Client: The target is Nodulation protein D 1 from Polyangia: MTRARALWFPIRWGILRTPLNRGHFVCLFDPRHVRLGARPSKRTYLAQEHVIVSYNGDLRGTVEDRLGVERRVRCSVASFSAIGAIVDGSQLVATLPDVFAAQLVRQRPHLRSAPFPFAHPAGGMDLLWPAALDGDDACAFVRAAIIDIAKQRSSV

The starting nanobody, numbered sequentially, is: QVQLVESGGGLVQAGGSLRLSCAASGRTSSLLAVGWFRQAQGKEREFVATIAVRSGVTYYTNSVKGRFTISRDDATNTVYLQMNSLKPEDTAIYYCAAELSGTDSDDFTAKTYQYWGQGTQVTVSS

Here is the predicted structure of the unmutated complex.
Amino acid sequence: MTRARALWFPIRWGILRTPLNRGHFVCLFDPRHVRLGARPSKRTYLAQEHVIVSYNGDLRGTVEDRLGVERRVRCSVASFSAIGAIVDGSQLVATLPDVFAAQLVRQRPHLRSAPFPFAHPAGGMDLLWPAALDGDDACAFVRAAIIDIAKQRSSV
Amino acid sequence: QVQLVESGGGLVQAGGSLRLSCAASGRTSSLLAVGWFRQAQGKEREFVATIAVRSGVTYYTNSVKGRFTISRDDATNTVYLQMNSLKPEDTAIYYCAAELSGTDSDDFTAKTYQYWGQGTQVTVSS
């Protein structure tokens, strides 16, 4: 039996972070069935029928709670891969982070994305590390490599 | 490419009701919303109500909320405006209008509506 060992040390320097990407929400749709325009209005967005990802809950709660708006939701799915299959060939619109939408468009070339029409704090992925390791050359090299990889995957 | 024909206008006493109809025909698949505008004598055309073709989401100008109800029959491509508790200030020519998908505007001005009916007169006597 492998045992995990908890190491205690005083973390007076805390945890450092840097953004790996700064996600924006986008609308994912199939332009063969849905016209959103290049920059959809809030009215155009709310006029559509939607699919949501329920396992996270954040996007739905954020849109409805923060903005006081109500979307017409036709179904929910448990994963981003299921969103692609539901949106492809349908009249449904999905709202999700741009990095995930870019991956789905790559997998399903008929899909497109358009800007999300509401102001919303950007979601994203941060790289975290202990302040005690900030000056370590090997860790700094690995951090730089991770950051470079993340920049390559964010360009679409 | 889209034709809109209104009906149901007329003369009614204050407190009464009317139901307006707007039959849409032609290439309706590109429409975002169908709705109603009105123009009183000497005034600019103003937004009354709209309904989204796909989602059924409705919007109303404040002065008609709770009195007017917009609805749509998908089978007949017909939009209705049920007007209850009518007031003399509701007197106007009522126009059916259709908005194309893909516009950038969030306001409810006539500028984003591409197709218009001929209008039907509603007169509310005191």
């Amino acid at each position: 039996m492998t045992r995990a060992r908890a190491l205690w040390f005083p973390i007076r320097w805390g945890i450092l972070r840097t953004p790996l990407n700064r996600g924006h929400f986008v609308c994912l749709f199939d332009p063969r069935h849905v016209r959103l325009g290049a920059r959809p209005s809030k009215r155009t967005y709310l006029a559509q029928e939607h699919v949501i990802v329920s396992y996270n809950g954040d996007l739905r709660g954020t849109v409805e709670d923060r903005l006081g708006v109500e979307r017409r939701v036709r179904c929910s799915v448990a994963s981003f891969s299921a969103i692609g299959a539901i949106v492809d060939g349908s009249q449904l619109v999905a709202t999700l982070p741009d990095v995930f939408a870019a991956q789905l468009v790559r997998q399903r070339p008929h899909l497109r994305s358009a800007p999300f029409p509401f102001a919303h704090p950007a979601g994203g992925m941060d790289l975290l590390w202990p302040a005690a390791l900030d000056g370590d050359d090997a860790c700094a090299f690995v951090r730089a490599a991770i950051i470079d990889i993340a920049k390559q995957r964010s360009s679409v | 490419q889209v034709q809109l024909v209104e009906s149901g206008g007329g003369l009614v006493q204050a407190g009464g009701s009317l139901r307006l109809s707007c039959a849409a025909s032609g290439r309706t698949s590109s429409l975002l919303a169908v709705g109603w505008f009105r123009q009183a004598q000497g005034k600019e055309r103003e937004f009354v109500a709209t309904i989204a073709v796909r989602s059924g989401v409705t919007y109303y100008t404040n002065s008609v909320k709770g009195r007017f109800t917009i609805s749509r029959d998908d089978a007949t491509n017909t939009v209705y405006l049920q007007m209850n508790s009518l007031k003399p200030e509701d007197t106007a020519i009522y126009y059916c209008a259709a908005e194309l998908s893909g516009t950038d505007s969030d306001d409810f001005t006539a500028k984003t509506y591409q197709y218009w009916g001929q209008g039907t007169q509603v007169t509310v006597s005191s």

Consultant: All structures and outcomes here are computed, with effects judged by comparing predicted interfaces rather than by measurement.

Client: What happens with Ala52 to Gly and Ser55 to Pro in the binder's CDR2?

Consultant: Predicted affinity decreases sharply, and no reliable pose emerges. In the starting template, both residues touch target Ala47, and Ser55 hydrogen-bonds to Arg72 and the backbone of Leu46 and Ala47. Proline lacks serine's hydroxyl and backbone NH, though either mutation could be responsible.

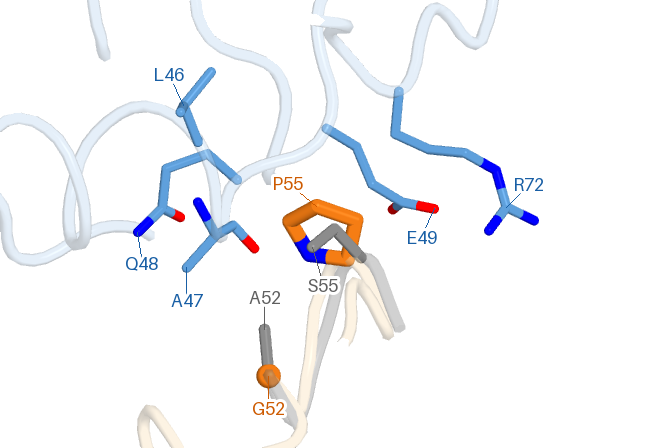
Ala52 to Gly and Ser55 to Pro, overlaid on the template pose near Ala47 and Arg72, with old side chains gray, new ones orange and target residues blue. The close-ups each come from a single predicted structure, whose polar contacts are dashed; the discussion ignores those that don't recur across predictions.

Client: And Thr103 to Ser with Phe108 to Leu, in CDR3?

Consultant: This mutant is predicted to bind more tightly and becomes the template. Thr103 only grazed the target, whereas Ser103 hydrogen-bonds through its backbone to target Thr44. Leu108 rests against target Arg43 as phenylalanine did, while binder Ser101 loses its bond to Arg35. Neither mutation can take sole credit.

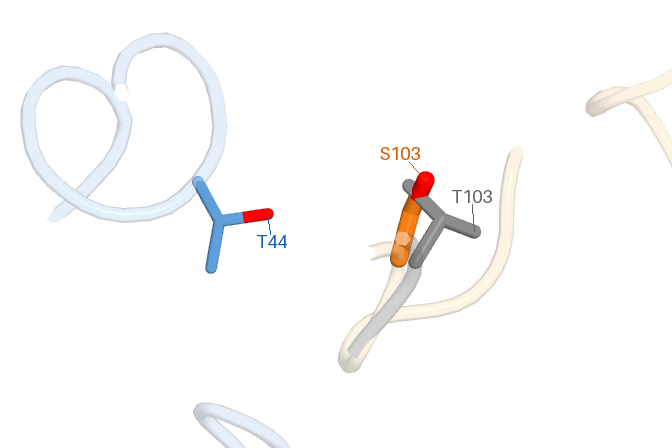
Thr103 to Ser beside target Thr44.

Client: Val57 to His with Asp104 to Leu?

Consultant: The mutant scores far below the template, without a dependable pose. Val57 merely brushed target Leu46, and Asp104 brushed Arg39 and Ser41, so lost contacts explain little.

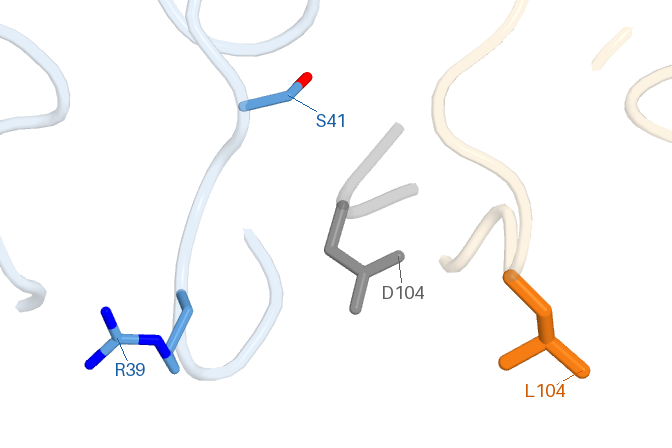
Asp104 to Leu, overlaid on the template pose near target Arg39 and Ser41.

Client: Asp104 to Glu with Ser105 to Ala?

Consultant: Together they are predicted to diminish binding greatly. The longer Glu104 reaches target Arg39, but Ala105 loses serine's backbone hydrogen bond to Ser41. That loss may outweigh the gain.

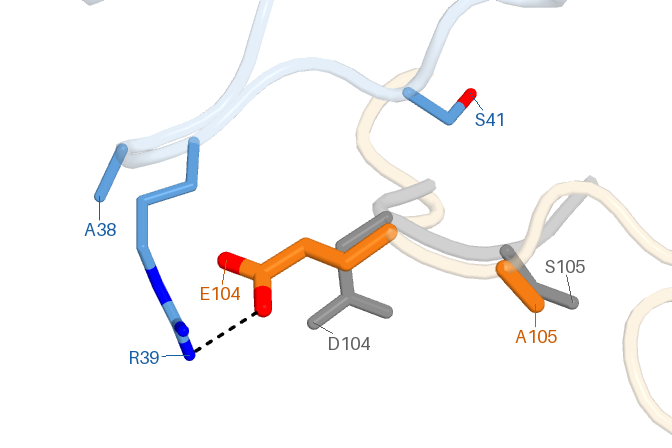
Asp104 to Glu and Ser105 to Ala near target Ala38, Arg39 and Ser41.

Client: Ser55 to Thr alone?

Consultant: Predicted affinity decreases steeply, and the pose becomes uncertain. Threonine keeps a hydroxyl, so serine's bonding around target Leu46 and Ala47 probably depends on precise geometry too.

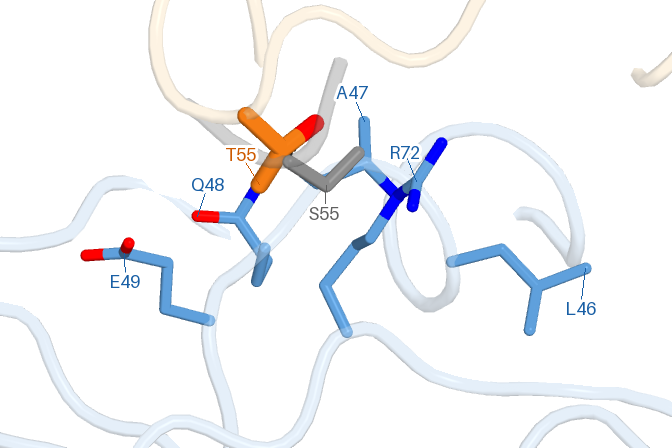
Ser55 to Thr near target Leu46, Ala47 and Arg72.

Client: Arg54 to Asn with Ser55 to Trp?

Consultant: The pair is predicted to bind far more weakly, with no trustworthy pose. Binder Arg54 bonded to the target's His33 backbone and lay against Gln91. Asparagine may fall short of them, and tryptophan is unlikely to reproduce serine's bonds.

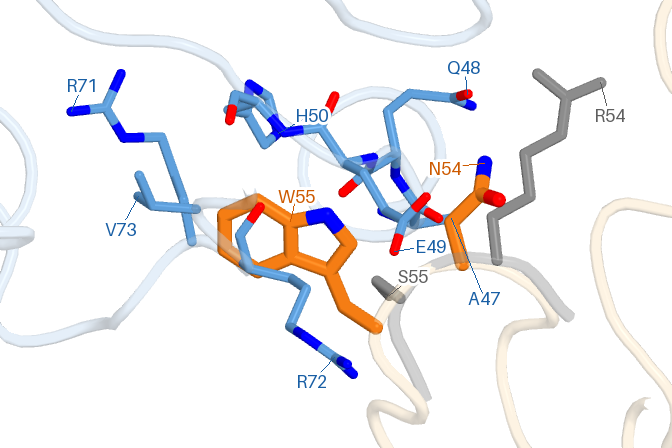
Arg54 to Asn and Ser55 to Trp, overlaid on the template pose near target Ala47, Glu49 and Arg72.

Client: Ser55 to Tyr?

Consultant: It scores far below the template and cannot be placed reliably. Tyrosine's hydroxyl sits beyond a large ring, presumably too far out to bond with the target backbone as serine does.

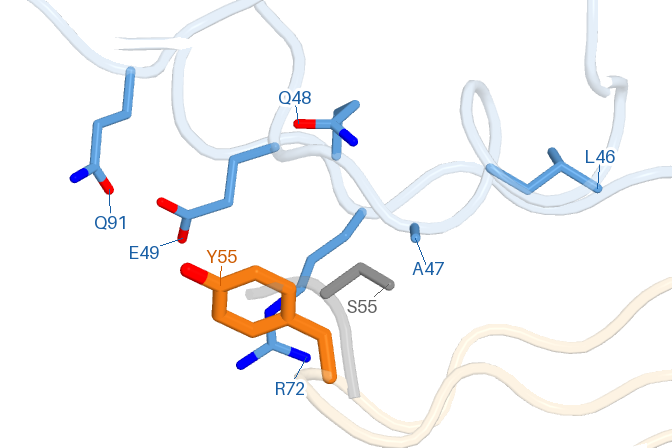
Ser55 to Tyr near target Leu46, Ala47 and Arg72.

Client: Gly102 to Pro, with Leu108 back to Phe?

Consultant: A large decrease in affinity is predicted. Gly102 made a backbone-to-backbone hydrogen bond with target Arg35, while proline, lacking an NH, just leans on Arg35 and Leu36. Binder Ser30 and Leu100 gain bonds to Arg35, but Leu32 leaves target Thr44 and Ala47, and Arg54 trades its His33 bond for Gln91. Phe108 still touches Arg43, making proline the likelier cause.

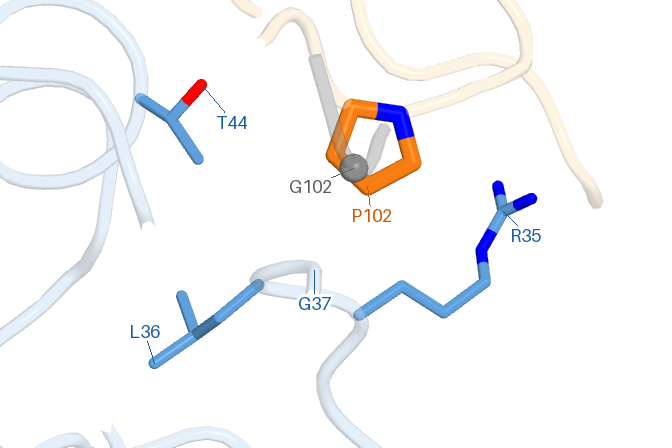
Gly102 to Pro near target Arg35, Leu36 and Gly37.

Client: Gly102 to Asn with Asp106 to Asn?

Consultant: This mutant is predicted to bind much more weakly, and its pose is unresolved. Asp106 bonded to the backbone of target Lys42 and Arg43, a basic stretch that should suit its charge. Neutralizing it could hurt, as could adding a side chain at 102.

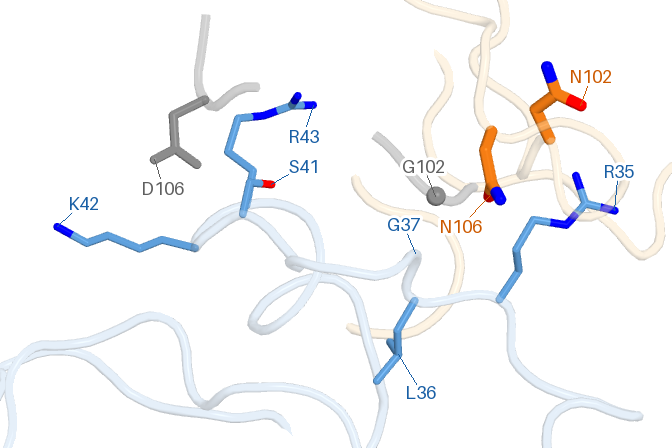
Gly102 to Asn and Asp106 to Asn, overlaid on the template pose near target Arg35, Lys42 and Arg43.

Client: Ser101 to Gln?

Consultant: That mutation is predicted to boost binding, so it joins the template. Ser101 simply rested against target Arg35. Gln101 hydrogen-bonds to it through the backbone and also bonds to target Gln48, plausibly because its amide reaches farther.

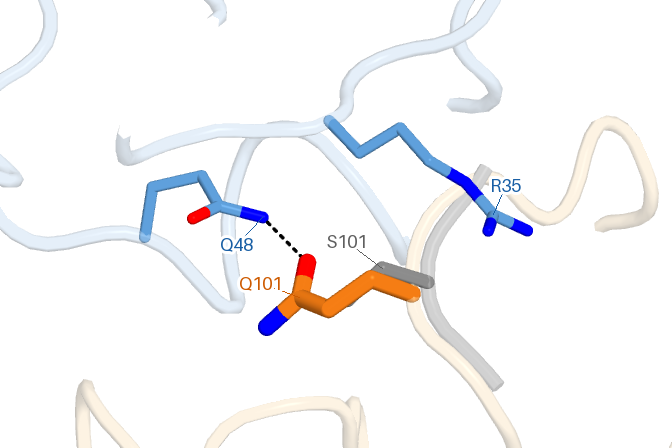
Ser101 to Gln with target Arg35 and Gln48.

Client: Arg54 to Ser with Gly102 to Ser?

Consultant: Predicted affinity decreases greatly, leaving no credible pose. Serine lacks arginine's reach toward target His33, and replacing glycine may disturb the backbone pairing with Arg35. Their effects cannot be separated.

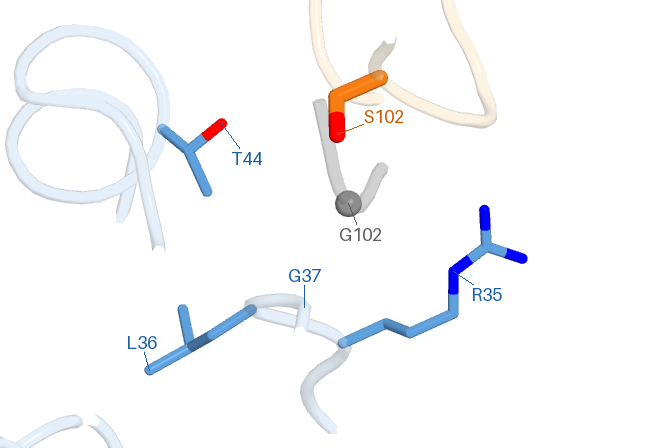
Gly102 to Ser, overlaid on the template pose near target Arg35 and Leu36.

Client: Ala33 to Ser in CDR1, with Asp104 to Glu?

Consultant: This scores above the template, and both mutations carry forward. Ala33 hardly touched target Arg43, and Ser33 makes no lasting contact. Glu104 now lies against target Gly37 and Arg39 and bonds to the backbone of Ala38 and Arg39, while binder Asp106 and Asp107 gain backbone bonds to Arg43. Glutamate's extra length probably helps, though it is not isolated. This also casts suspicion on Ser105 to Ala in the earlier pair.

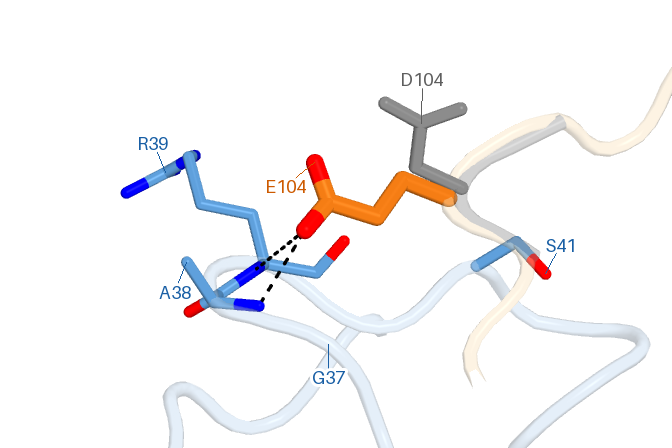
Asp104 to Glu beside target Gly37, Ala38 and Arg39.

Client: Arg54 to His with Tyr59 to Pro?

Consultant: They are predicted to diminish binding severely. His54 still touches target Gln91 but loses the His33 bond, and Pro59 gives up tyrosine's contact with Arg43. Binder Ser55 also loses backbone partners at Leu46 and Ala47, suggesting that CDR2 shifts.

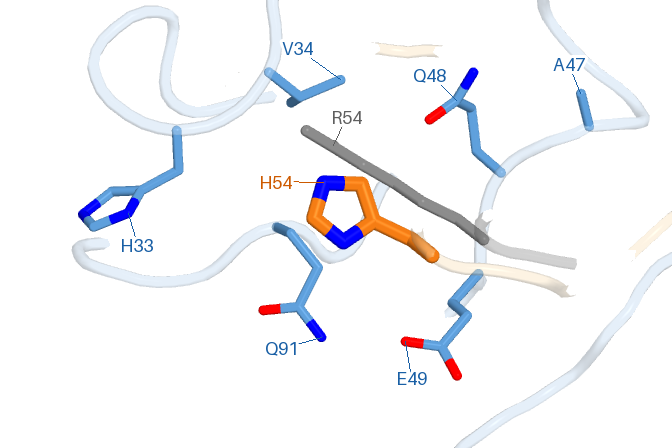
Arg54 to His near target His33 and Gln91.

Client: Ala52 to Gly by itself?

Consultant: It is predicted to bind more weakly. Glycine loses the contact with target Ala47, so alanine's methyl group seems to fill useful space.

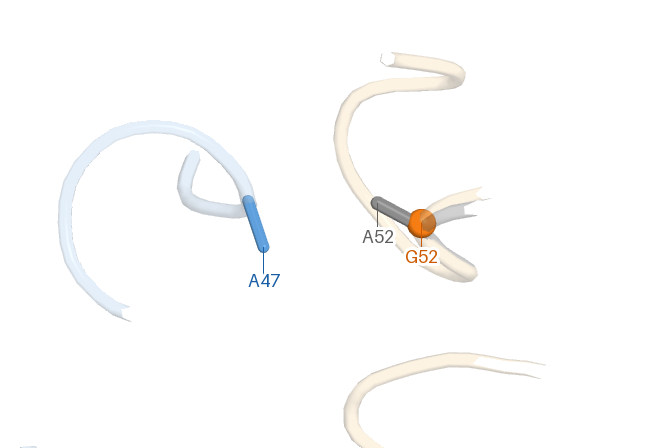
Ala52 to Gly beside target Ala47.

Client: Ser55 to Val with Asp106 to Asn?

Consultant: Predicted affinity decreases. Val55 nestles against target Ala47 through Glu49 and keeps the Arg72 bond, but loses the bonds to Leu46 and Ala47. Asn106 holds target Lys42 but no longer bonds to Arg43. Either loss could matter, and the contacts don't explain why valine keeps a pose when threonine did not.

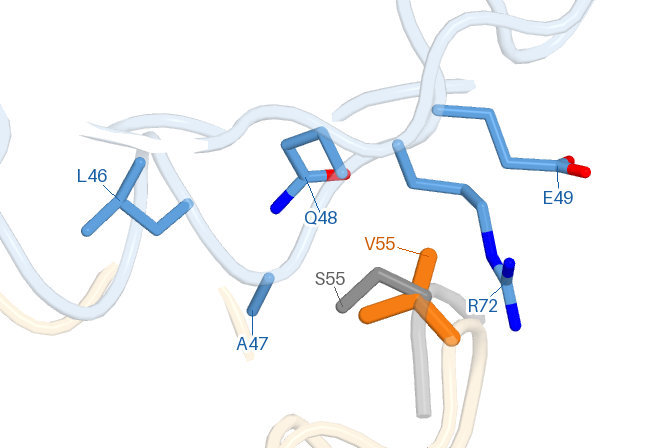
Ser55 to Val near target Leu46, Ala47, Glu49 and Arg72.

Client: Leu32 to Val with Asp107 to Gly?

Consultant: The mutant scores far below the template, with no settled pose. Shorter valine may miss leucine's contacts with target Thr44 and Ala47. Asp107 bonded to Arg43 through its backbone, which glycine could loosen.

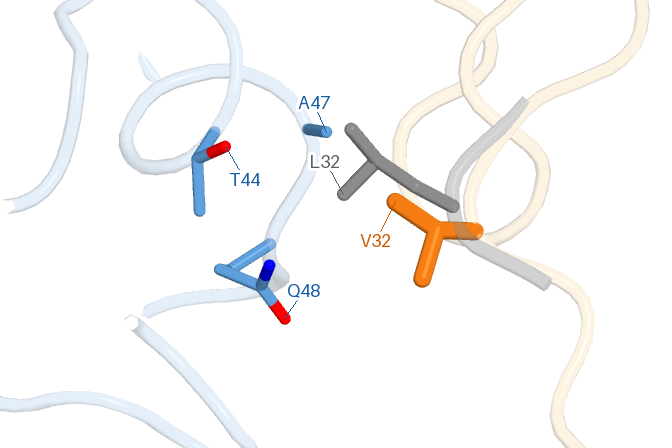
Leu32 to Val, overlaid on the template pose near target Thr44 and Ala47.

Client: Asp106 to Tyr with Asp107 to Glu?

Consultant: These are predicted to diminish binding markedly. Glu107 keeps the backbone bond to target Arg43, but Tyr106 loses aspartate's bonds to Lys42 and Arg43. Binder Gln101 and Ser103 also lose bonds to Arg35 and Ser41. Tyrosine is the likelier cause.

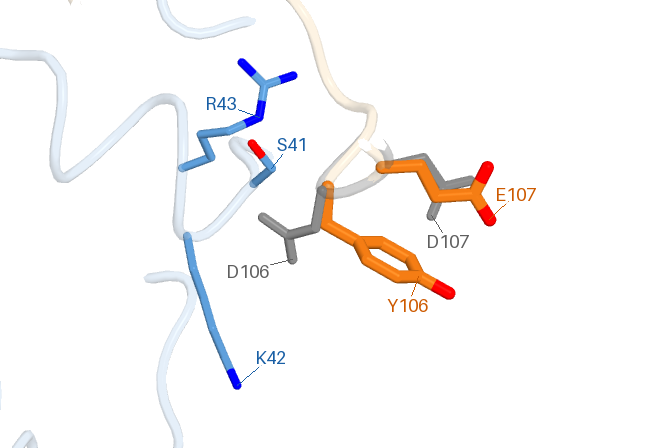
Asp106 to Tyr and Asp107 to Glu near target Ser41, Lys42 and Arg43.

Client: Which design comes out best overall?

Consultant: The one carrying Ala33 to Ser, Ser101 to Gln, Thr103 to Ser, Asp104 to Glu and Phe108 to Leu. It is predicted to bind far more tightly than the start, with a confidently modelled interface.

Its sequence is: QVQLVESGGGLVQAGGSLRLSCAASGRTSSLLSVGWFRQAQGKEREFVATIAVRSGVTYYTNSVKGRFTISRDDATNTVYLQMNSLKPEDTAIYYCAAELQGSESDDLTAKTYQYWGQGTQVTVSS

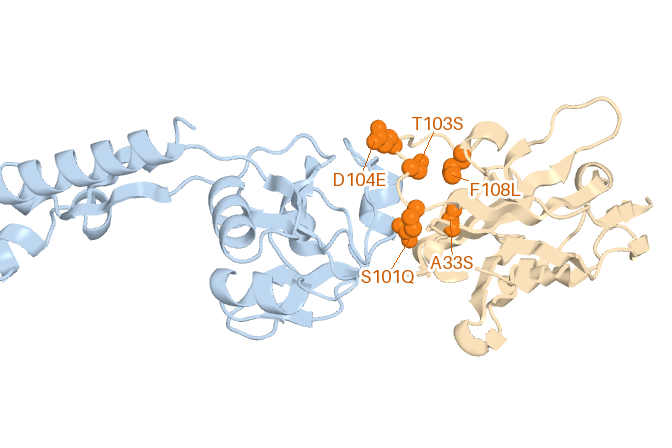
The final complex, with target pale blue, binder pale orange and mutated side chains as orange spheres.

Client: What does this target want from a binder?

Consultant: The predictions favor a polar CDR3 that hydrogen-bonds along target Arg35 to Thr44, often through backbone atoms. That means a long amide at 101, glycine at 102, serines at 103 and 105, and acidic Glu104 and Asp106 facing the basic stretch. Target Arg43 is a hub, forming a salt bridge with binder Glu99, bonding to Asp107 and touching Tyr59 and Leu108.

Around target Ala47, they favor nonpolar Leu32 and Ala52 and the small hydroxyl side chain of Ser55, with long Arg54 reaching target His33.

They disfavor replacing Ser55 or trimming Ala52. Changes to Arg54, Gly102 and Asp106 also look best avoided, although that evidence comes only from paired mutations.